The target was a DUF3127 domain-containing protein from Verrucomicrobiota, and the sequence used may represent one domain of it. Its binding site was a surface of strands and adjoining loops, where aromatic side chains lay among charged and polar ones.

Target sequence: MYEMVGSVKLIEETQTFSSGFSKREFVITTEDKYPQDVKFEATKEKIEQVDRLKEGDHVKVSFNIRGNEYKGRYYVNLQAWKIENAGGEVSPSLDAAGGSSAPSGGGNLDDLEESPF

Starting minibinder, 83 residues: GSYYNYSGPEVYEAESFIRRVLKDEGYADYAVTVTKDSGPWVRIVFRLKKDPRKVYRYRVFNLSWKKVFDVLDRFFEAVEADQ

Predicted starting complex, target first:
Amino acid sequence: MYEMVGSVKLIEETQTFSSGFSKREFVITTEDKYPQDVKFEATKEKIEQVDRLKEGDHVKVSFNIRGNEYKGRYYVNLQAWKIENAGGEVSPSLDAAGGSSAPSGGGNLDDLEESPF
Amino acid sequence: GSYYNYSGPEVYEAESFIRRVLKDEGYADYAVTVTKDSGPWVRIVFRLKKDPRKVYRYRVFNLSWKKVFDVLDRFFEAVEADQ
């Protein structure tokens, strides 16, 4: 099992294939002393998770590694199977106020109903 | 858990890979489709985007990475021979 944490740098347009399958690629920048730009791909239902991403989002990506060699070139794909908010976890908002200092930002019902969880 | 397919690549995986190779080798002007044919047969078709009459067709039995690589080799050889 592989995991990586970073901020979203780039989200590419969805690619479609003759079989009807789709793929969407995205890049995160690791937030350590030596930042790395790492590209991932998501397919099928996982594309919905990529669709909700915005540049700058802090995420944890769980992924598998796929590799091939052709004529001395090595091709690696990082297949994301889970994307979670790493900086959006409840700890700063819920713990800091002991009951929250602010209601939902704009008072919009969408803030209260956001996310499949 | 890692994903694996011990019967070889899915058709979309082969199509995606071939697109990357075409781009890397300077053949981004060609589109590729990889589709199931009858039974275990798979068709791989290369078509020049600006002139779709220029087409190269291949069929493989039981798709595998080795066969994807072989088709790529044959395509490049055929394209160069047609120039």

The binder's first helix ran across the site, from target Phe17 and Phe21 to target Arg73 and Tyr75. Its second helix met target Asn68 and Tyr70, and its first strand rested against target Ser18. All structures and binding outcomes were computed from models, and none was measured. Each trial altered the template, meaning the best design up to that point, and was compared with it.

Trial 1 put aspartate in place of binder Ser16, and scoring placed its predicted binding above the template's. In the first helix, serine had lain against target Phe17 and hydrogen-bonded to target Lys23. Aspartate kept the ring contact and formed a salt bridge with the lysine. That attraction probably outweighed repulsion from nearby target Glu41. Asp16 was carried forward.

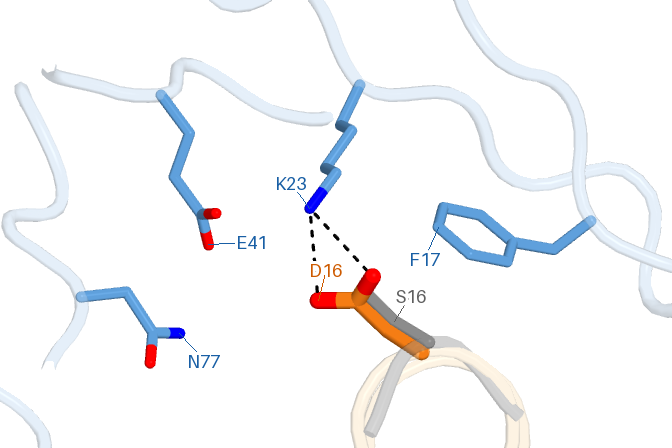
Aspartate (new, orange) in place of binder Ser16 (old, gray), with target Phe17, Lys23, Glu41 and Asn77 in blue. Dashes in these pictures mark polar contacts in a single prediction; a bond that most other predictions lack is treated as absent in the text.

With proline in place of binder Tyr12 in trial 2, predicted binding was far weaker than the template's. This first-helix tyrosine had touched target Phe17, Phe21 and Lys44. Proline reached only the phenylalanines, and the binder shifted. Proline offers less surface and lacks the backbone hydrogen that a helix uses for bonding, so both packing and helix shape may have suffered.

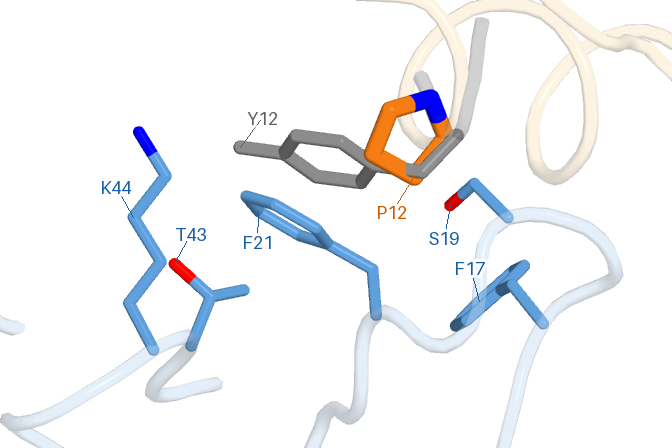
Proline in place of binder Tyr12, with target Phe17, Phe21 and Lys44.

The form in trial 3, with glutamate in place of binder Tyr12, was predicted to grip the target far less tightly. Glutamate retained only the contact with target Phe21. Elsewhere, binder Glu15 lost its packing against target Ser18, although binder Asp24 gained a salt bridge to target Arg73. Since glutamate suits helices, losing the aromatic ring was a likely cost common to both replacements. Tyr12 stayed.

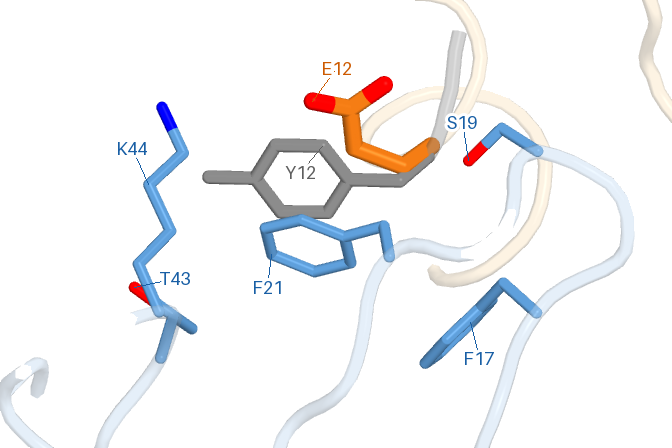
Glutamate in place of binder Tyr12, with target Phe17, Phe21 and Lys44.

Trial 4 combined arginine in place of binder Phe69 with methionine in place of binder Asp73, and the prediction ranked it below the template. Both original residues had met target Tyr70 from the second helix. In a shifted pose, arginine still lay against that ring, while methionine kept a backbone hydrogen bond but lost aspartate's side-chain bond and packing. Either replacement could have been responsible, and neither was kept.

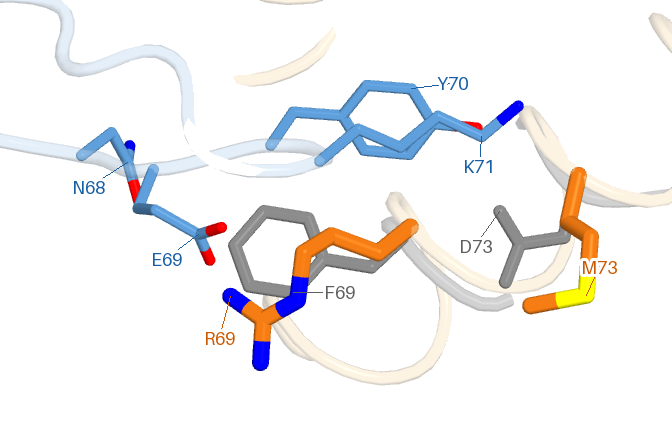
Arginine and methionine in place of binder Phe69 and Asp73, with target Asn68, Glu69, Tyr70 and Lys71.

With leucine in place of binder Asp16 in trial 5, computed binding was far weaker than the template's. Leucine touched target Phe17 and Lys23 but could not form the salt bridge. Binder Arg20 also lost its hydrogen bond to target Asn77, and binder Glu15 its packing against target Ser18. Taken together, serine, aspartate and leucine suggested that the lysine favored a polar partner, preferably a negative one.

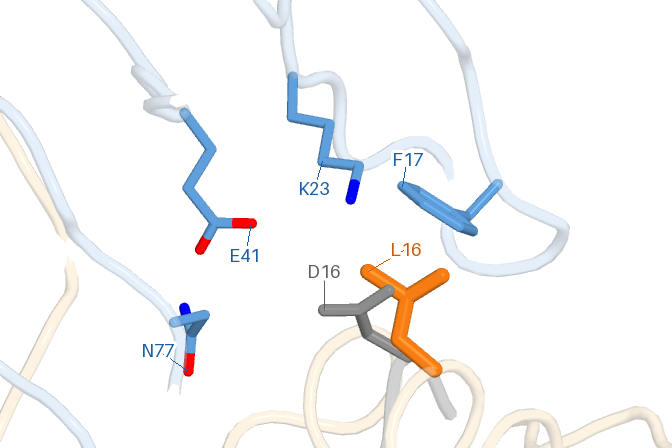
Leucine in place of binder Asp16, with target Phe17, Lys23, Glu41 and Asn77.

The form in trial 6, with alanine in place of both binder Val11 and Val32, was expected to hold about as tightly as the template. In the first helix, alanine grazed target Ser19 just as Val11 had. In the first strand, the faint contact of Val32 with target Ser18 lapsed. Neither valine seemed to contribute much, and the template was unchanged.

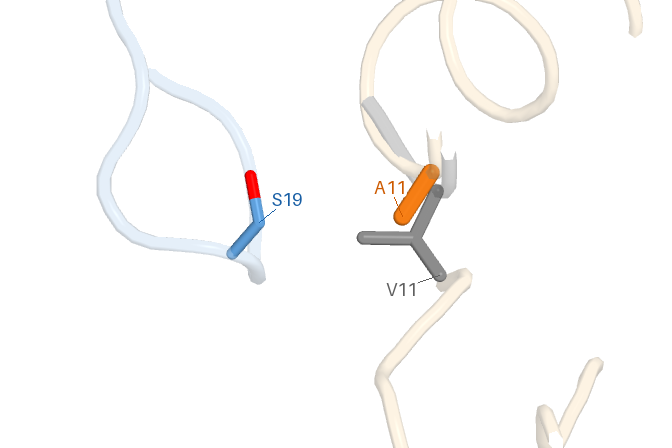
Alanine in place of binder Val11, with target Ser19.

Trial 7 put methionine in place of binder Glu13 and tyrosine in place of binder Phe17, and scoring placed predicted binding far below the template's. Methionine lay against target Arg66, where glutamate had made a salt bridge. Tyrosine kept phenylalanine's contact with target Tyr75 but lost target Asn68. The missing charge, a poorly accommodated hydroxyl, or both could have loosened the first helix's hold.

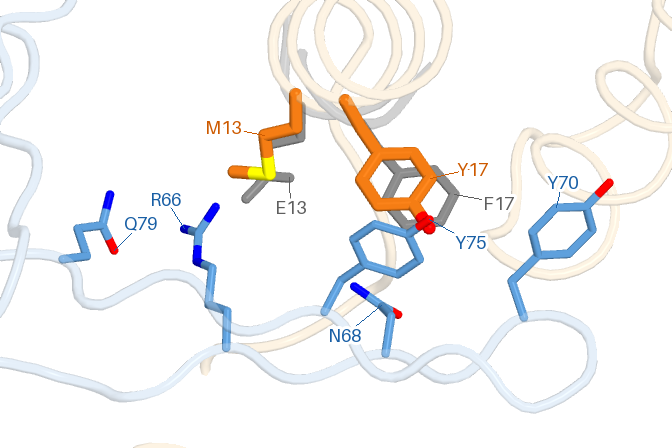
Methionine and tyrosine in place of binder Glu13 and Phe17, with target Arg66, Asn68 and Tyr75.

With isoleucine in place of binder Leu72 in trial 8, modelled binding was weaker than the template's. Both side chains reached target Tyr70 from the second helix. However, binder Asp73 lost its backbone hydrogen bond to that tyrosine, and binder Asp24 no longer rested against target Arg73. Isoleucine branches closer to the backbone, which may have disturbed the surrounding fit.

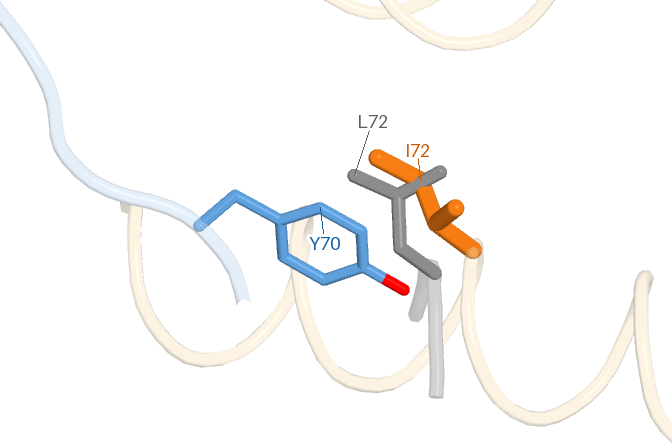
Isoleucine in place of binder Leu72, with target Tyr70.

The form in trial 9, with asparagine in place of binder Tyr6 and glutamate in place of binder Gly8, was predicted to grip more tightly. Both sat in the loop before the first helix. Tyrosine had leaned on and hydrogen-bonded to target Arg66, while glycine had no steady partner. The new residues only brushed that arginine, but the binder moved and its Glu13 gained a hydrogen bond to target Gln79. The new seating, or extra negative charge near the arginine, may have helped. Their effects could not be separated, and both entered the template.

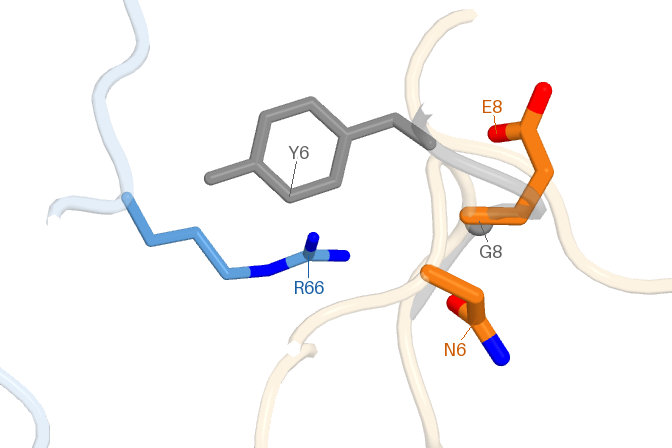
Asparagine and glutamate in place of binder Tyr6 and Gly8 near target Arg66, with the old binder laid onto the new pose.

Trial 10 put glutamate in place of binder Trp65, and the calculation ranked it far below the template. The large second-helix ring had rested on target Asn68, which glutamate scarcely reached. The binder shifted, and its Arg20 left target Tyr75 for salt bridges with target Glu25 and Glu41, close to the like charge of target Lys23. Binder Tyr12 and Glu13 lost target Thr43 and Gln79, respectively. The tryptophan's bulk apparently helped to seat the whole binder.

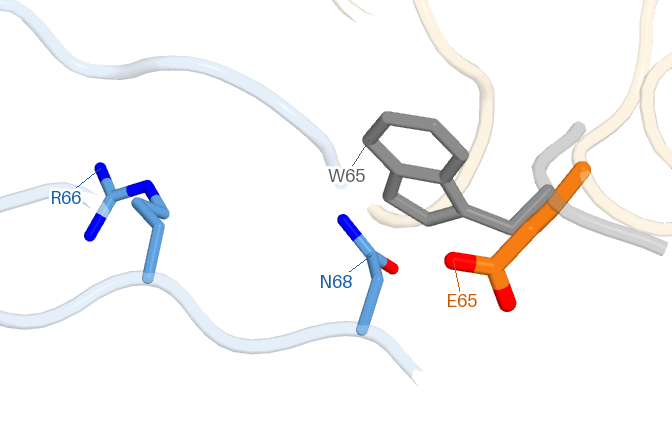
Glutamate in place of binder Trp65, with target Arg66 and Asn68.

With aspartate in place of binder Glu10 in trial 11, predicted binding was weaker than the template's. This loop glutamate had formed a salt bridge with target Lys44, whereas aspartate found no lasting contact and the pose changed. Aspartate carries the same charge on a chain one carbon shorter, so reach was the likely problem.

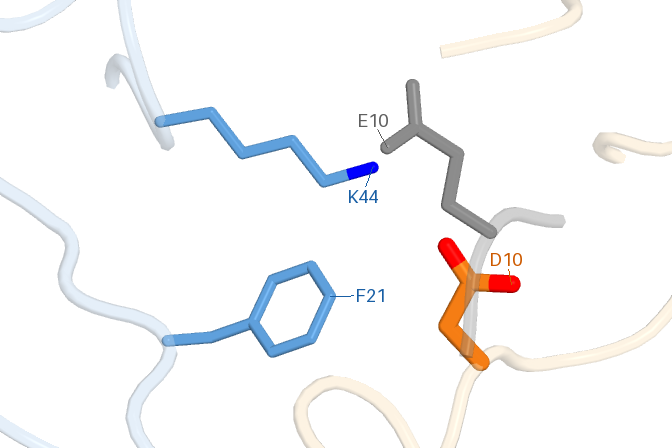
Aspartate in place of binder Glu10, with target Phe21 and Lys44.

The form in trial 12, with glutamate in place of binder Asn5 and isoleucine in place of binder Ser64, was expected to grip less tightly. Of these loop residues, only Asn5 had grazed the target, at Ile65 and Arg66, and neither newcomer made steady contact. As the binder moved, its Asp24 and Asp73 gained packing against target Tyr75 and Tyr70, but its Glu13 and Trp65 lost target Gln79 and Asn68. The harm was perhaps indirect and could not be assigned to one replacement.

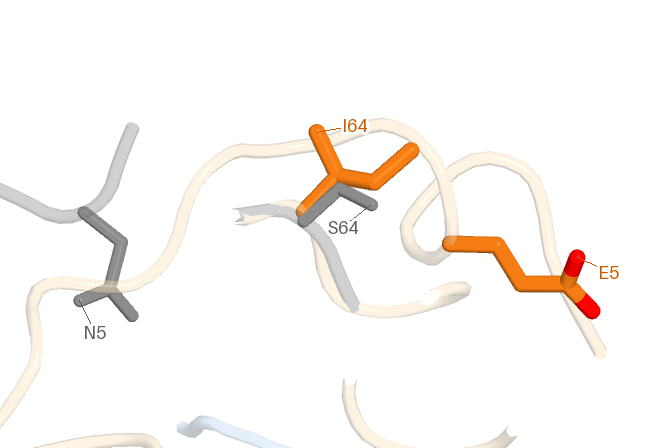
Glutamate and isoleucine in place of binder Asn5 and Ser64, with the old binder laid onto the new pose.

Trial 13 put glycine in place of binder Pro9, and scoring placed its predicted binding below the template's. Proline had brushed target Arg66, while glycine, in an altered pose, brushed target Phe21. Binder Glu8, Arg19 and Arg20 gained contacts with target Phe21, Thr16 and Asn77, respectively. However, binder Glu10 lost its salt bridge, and binder Arg20 and Thr33 came away from target Tyr75 and Ser18. Proline's rigidity may have held the loop in a useful shape.

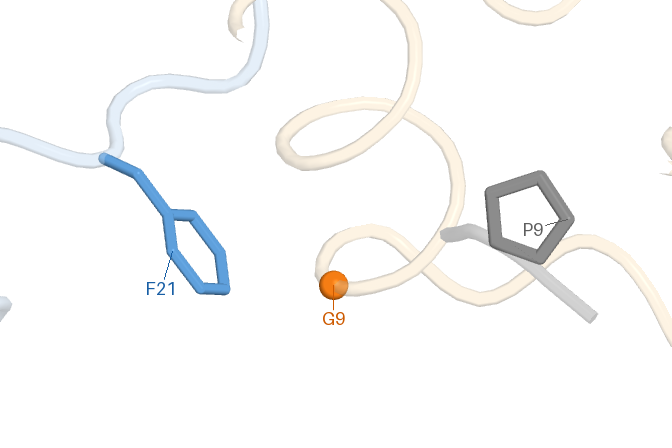
Glycine in place of binder Pro9 near target Phe21, with the old binder laid onto the new pose.

With leucine in place of binder Val11 and serine in place of binder Thr33 in trial 14, computed binding was stronger than the template's. The pose shifted, and leucine settled against target Ser19, which valine had only skimmed. On the first strand, serine touched target Ser18 more lightly than threonine had. Leucine's longer reach was a plausible explanation, though neither replacement was tested alone. Both were carried forward.

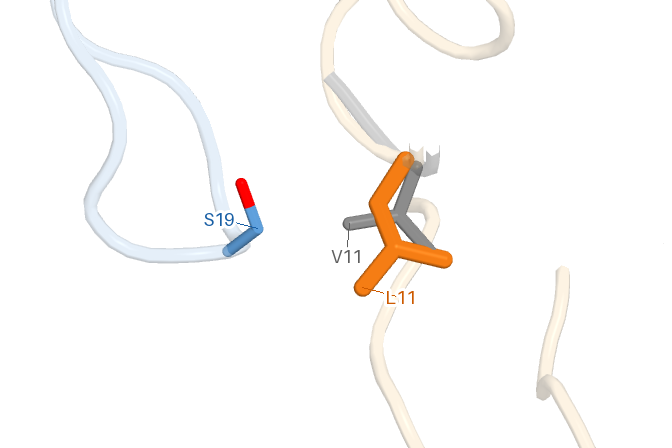
Leucine in place of binder Val11 near target Ser19, with the old binder laid onto the new pose.

The form in trial 15, with valine in place of binder Thr35, was predicted to grip about as tightly as the template. These similarly shaped side chains both lay against target Ser18 from the first strand, suggesting that threonine's hydroxyl mattered little. Thr35 stayed.

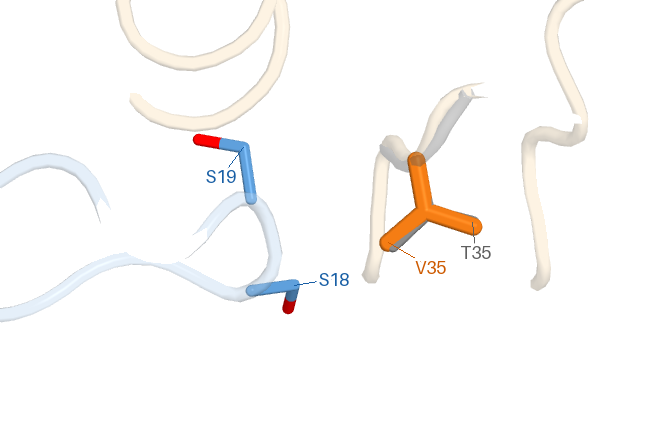
Valine in place of binder Thr35, with target Ser18 and Ser19.

Trial 16 put phenylalanine in place of binder Tyr12 and threonine in place of binder Glu13, and the prediction ranked it below the template. Phenylalanine preserved the contacts with target Phe17, Phe21 and Thr43 and added Lys44. Threonine lost the salt bridge to target Arg66 and the hydrogen bond to target Gln79. In the shifted pose, binder Asp16 gained packing against target Lys23, and binder Asp73 pressed against target Tyr70 and paired with target Lys71, while binder Asp24 left target Arg73. As in trial 7, losing Glu13 was a likely but unisolated cause.

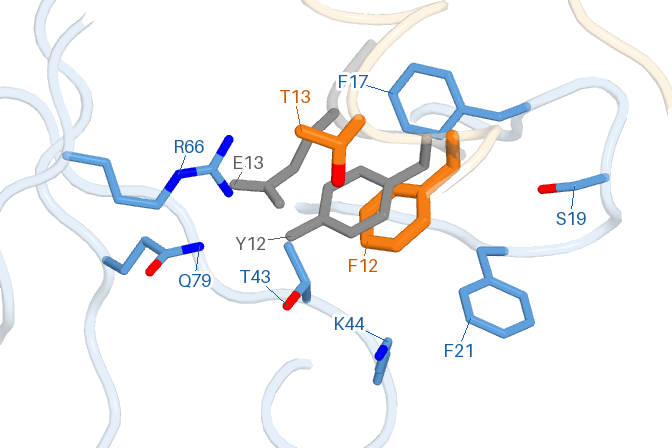
Phenylalanine and threonine in place of binder Tyr12 and Glu13, with target Phe17, Phe21, Arg66 and Gln79.

With glutamate in place of binder Lys36 in trial 17, modelled binding was about the same as the template's. Neither side chain at this first-strand position engaged the target steadily, which probably explained the tolerance for a reversed charge. Lys36 stayed.

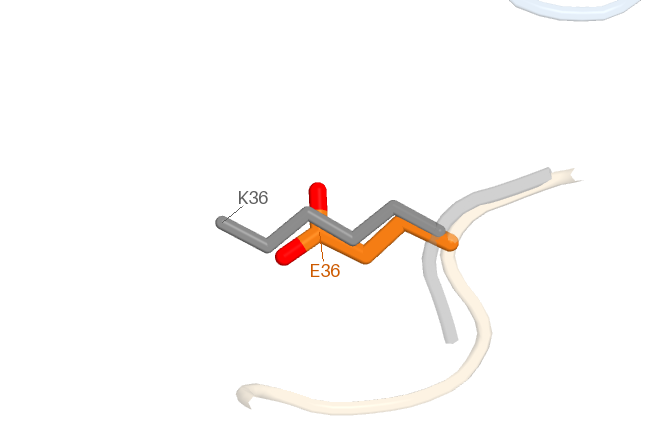
Glutamate in place of binder Lys36, with no target residue close enough to be drawn.

The form in trial 18, with glutamine in place of binder Tyr3 and arginine in place of binder Tyr4, was expected to hold about as tightly as the template. These loop positions had no lasting target contact before or after, and the replacements were not kept.

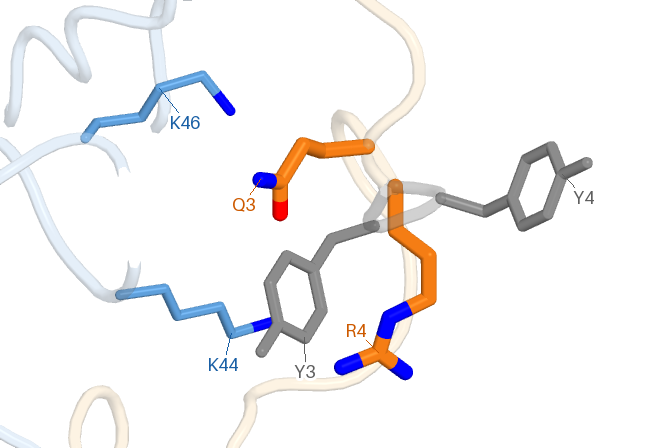
Glutamine and arginine in place of binder Tyr3 and Tyr4, with target Lys44 and Lys46 and the old binder laid onto the new pose.

The best design overall came from trial 14 and differed from the start by Asn6, Glu8, Leu11, Asp16 and Ser33. Its predicted binding ranked far above the starting design's, and its interface was modelled with confidence. In that model, binder Asn6 and Glu8 made backbone hydrogen bonds to target Arg66.

Final sequence: GSYYNNSEPELYEAEDFIRRVLKDEGYADYAVSVTKDSGPWVRIVFRLKKDPRKVYRYRVFNLSWKKVFDVLDRFFEAVEADQ

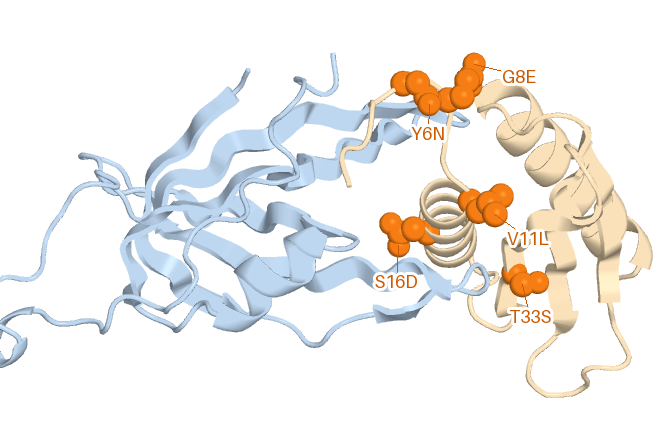
The whole final complex, with the target pale blue, the binder pale orange and the side chains that differ from the start as orange spheres.

The predictions favored a first helix that combined aromatic packing with well-placed negative charges. They preferred an aromatic ring at binder position 12 against target Phe17 and Phe21, and aspartate at 16 facing target Lys23. In the adjoining loop, they preferred a rigid proline at 9 and a glutamate at 10 long enough to reach target Lys44. Paired replacements gave less certain support to binder Glu13 facing target Arg66 and Gln79, binder Phe17 against target Asn68 and Tyr75, and the binder combinations Asn6 with Glu8 and Leu11 with Ser33.

On the second helix, the predictions favored a bulky tryptophan at 65 against target Asn68, and leucine at 72 against target Tyr70, alongside the binder's Phe69 and Asp73 pair. Binder positions 3, 4, 32, 35 and 36 tolerated the replacements tried. The predictions argued against removing large interface rings, making salt-bridge partners hydrophobic or shorter, loosening the loop with glycine, and moving a side-chain branch toward the backbone beside target Tyr70.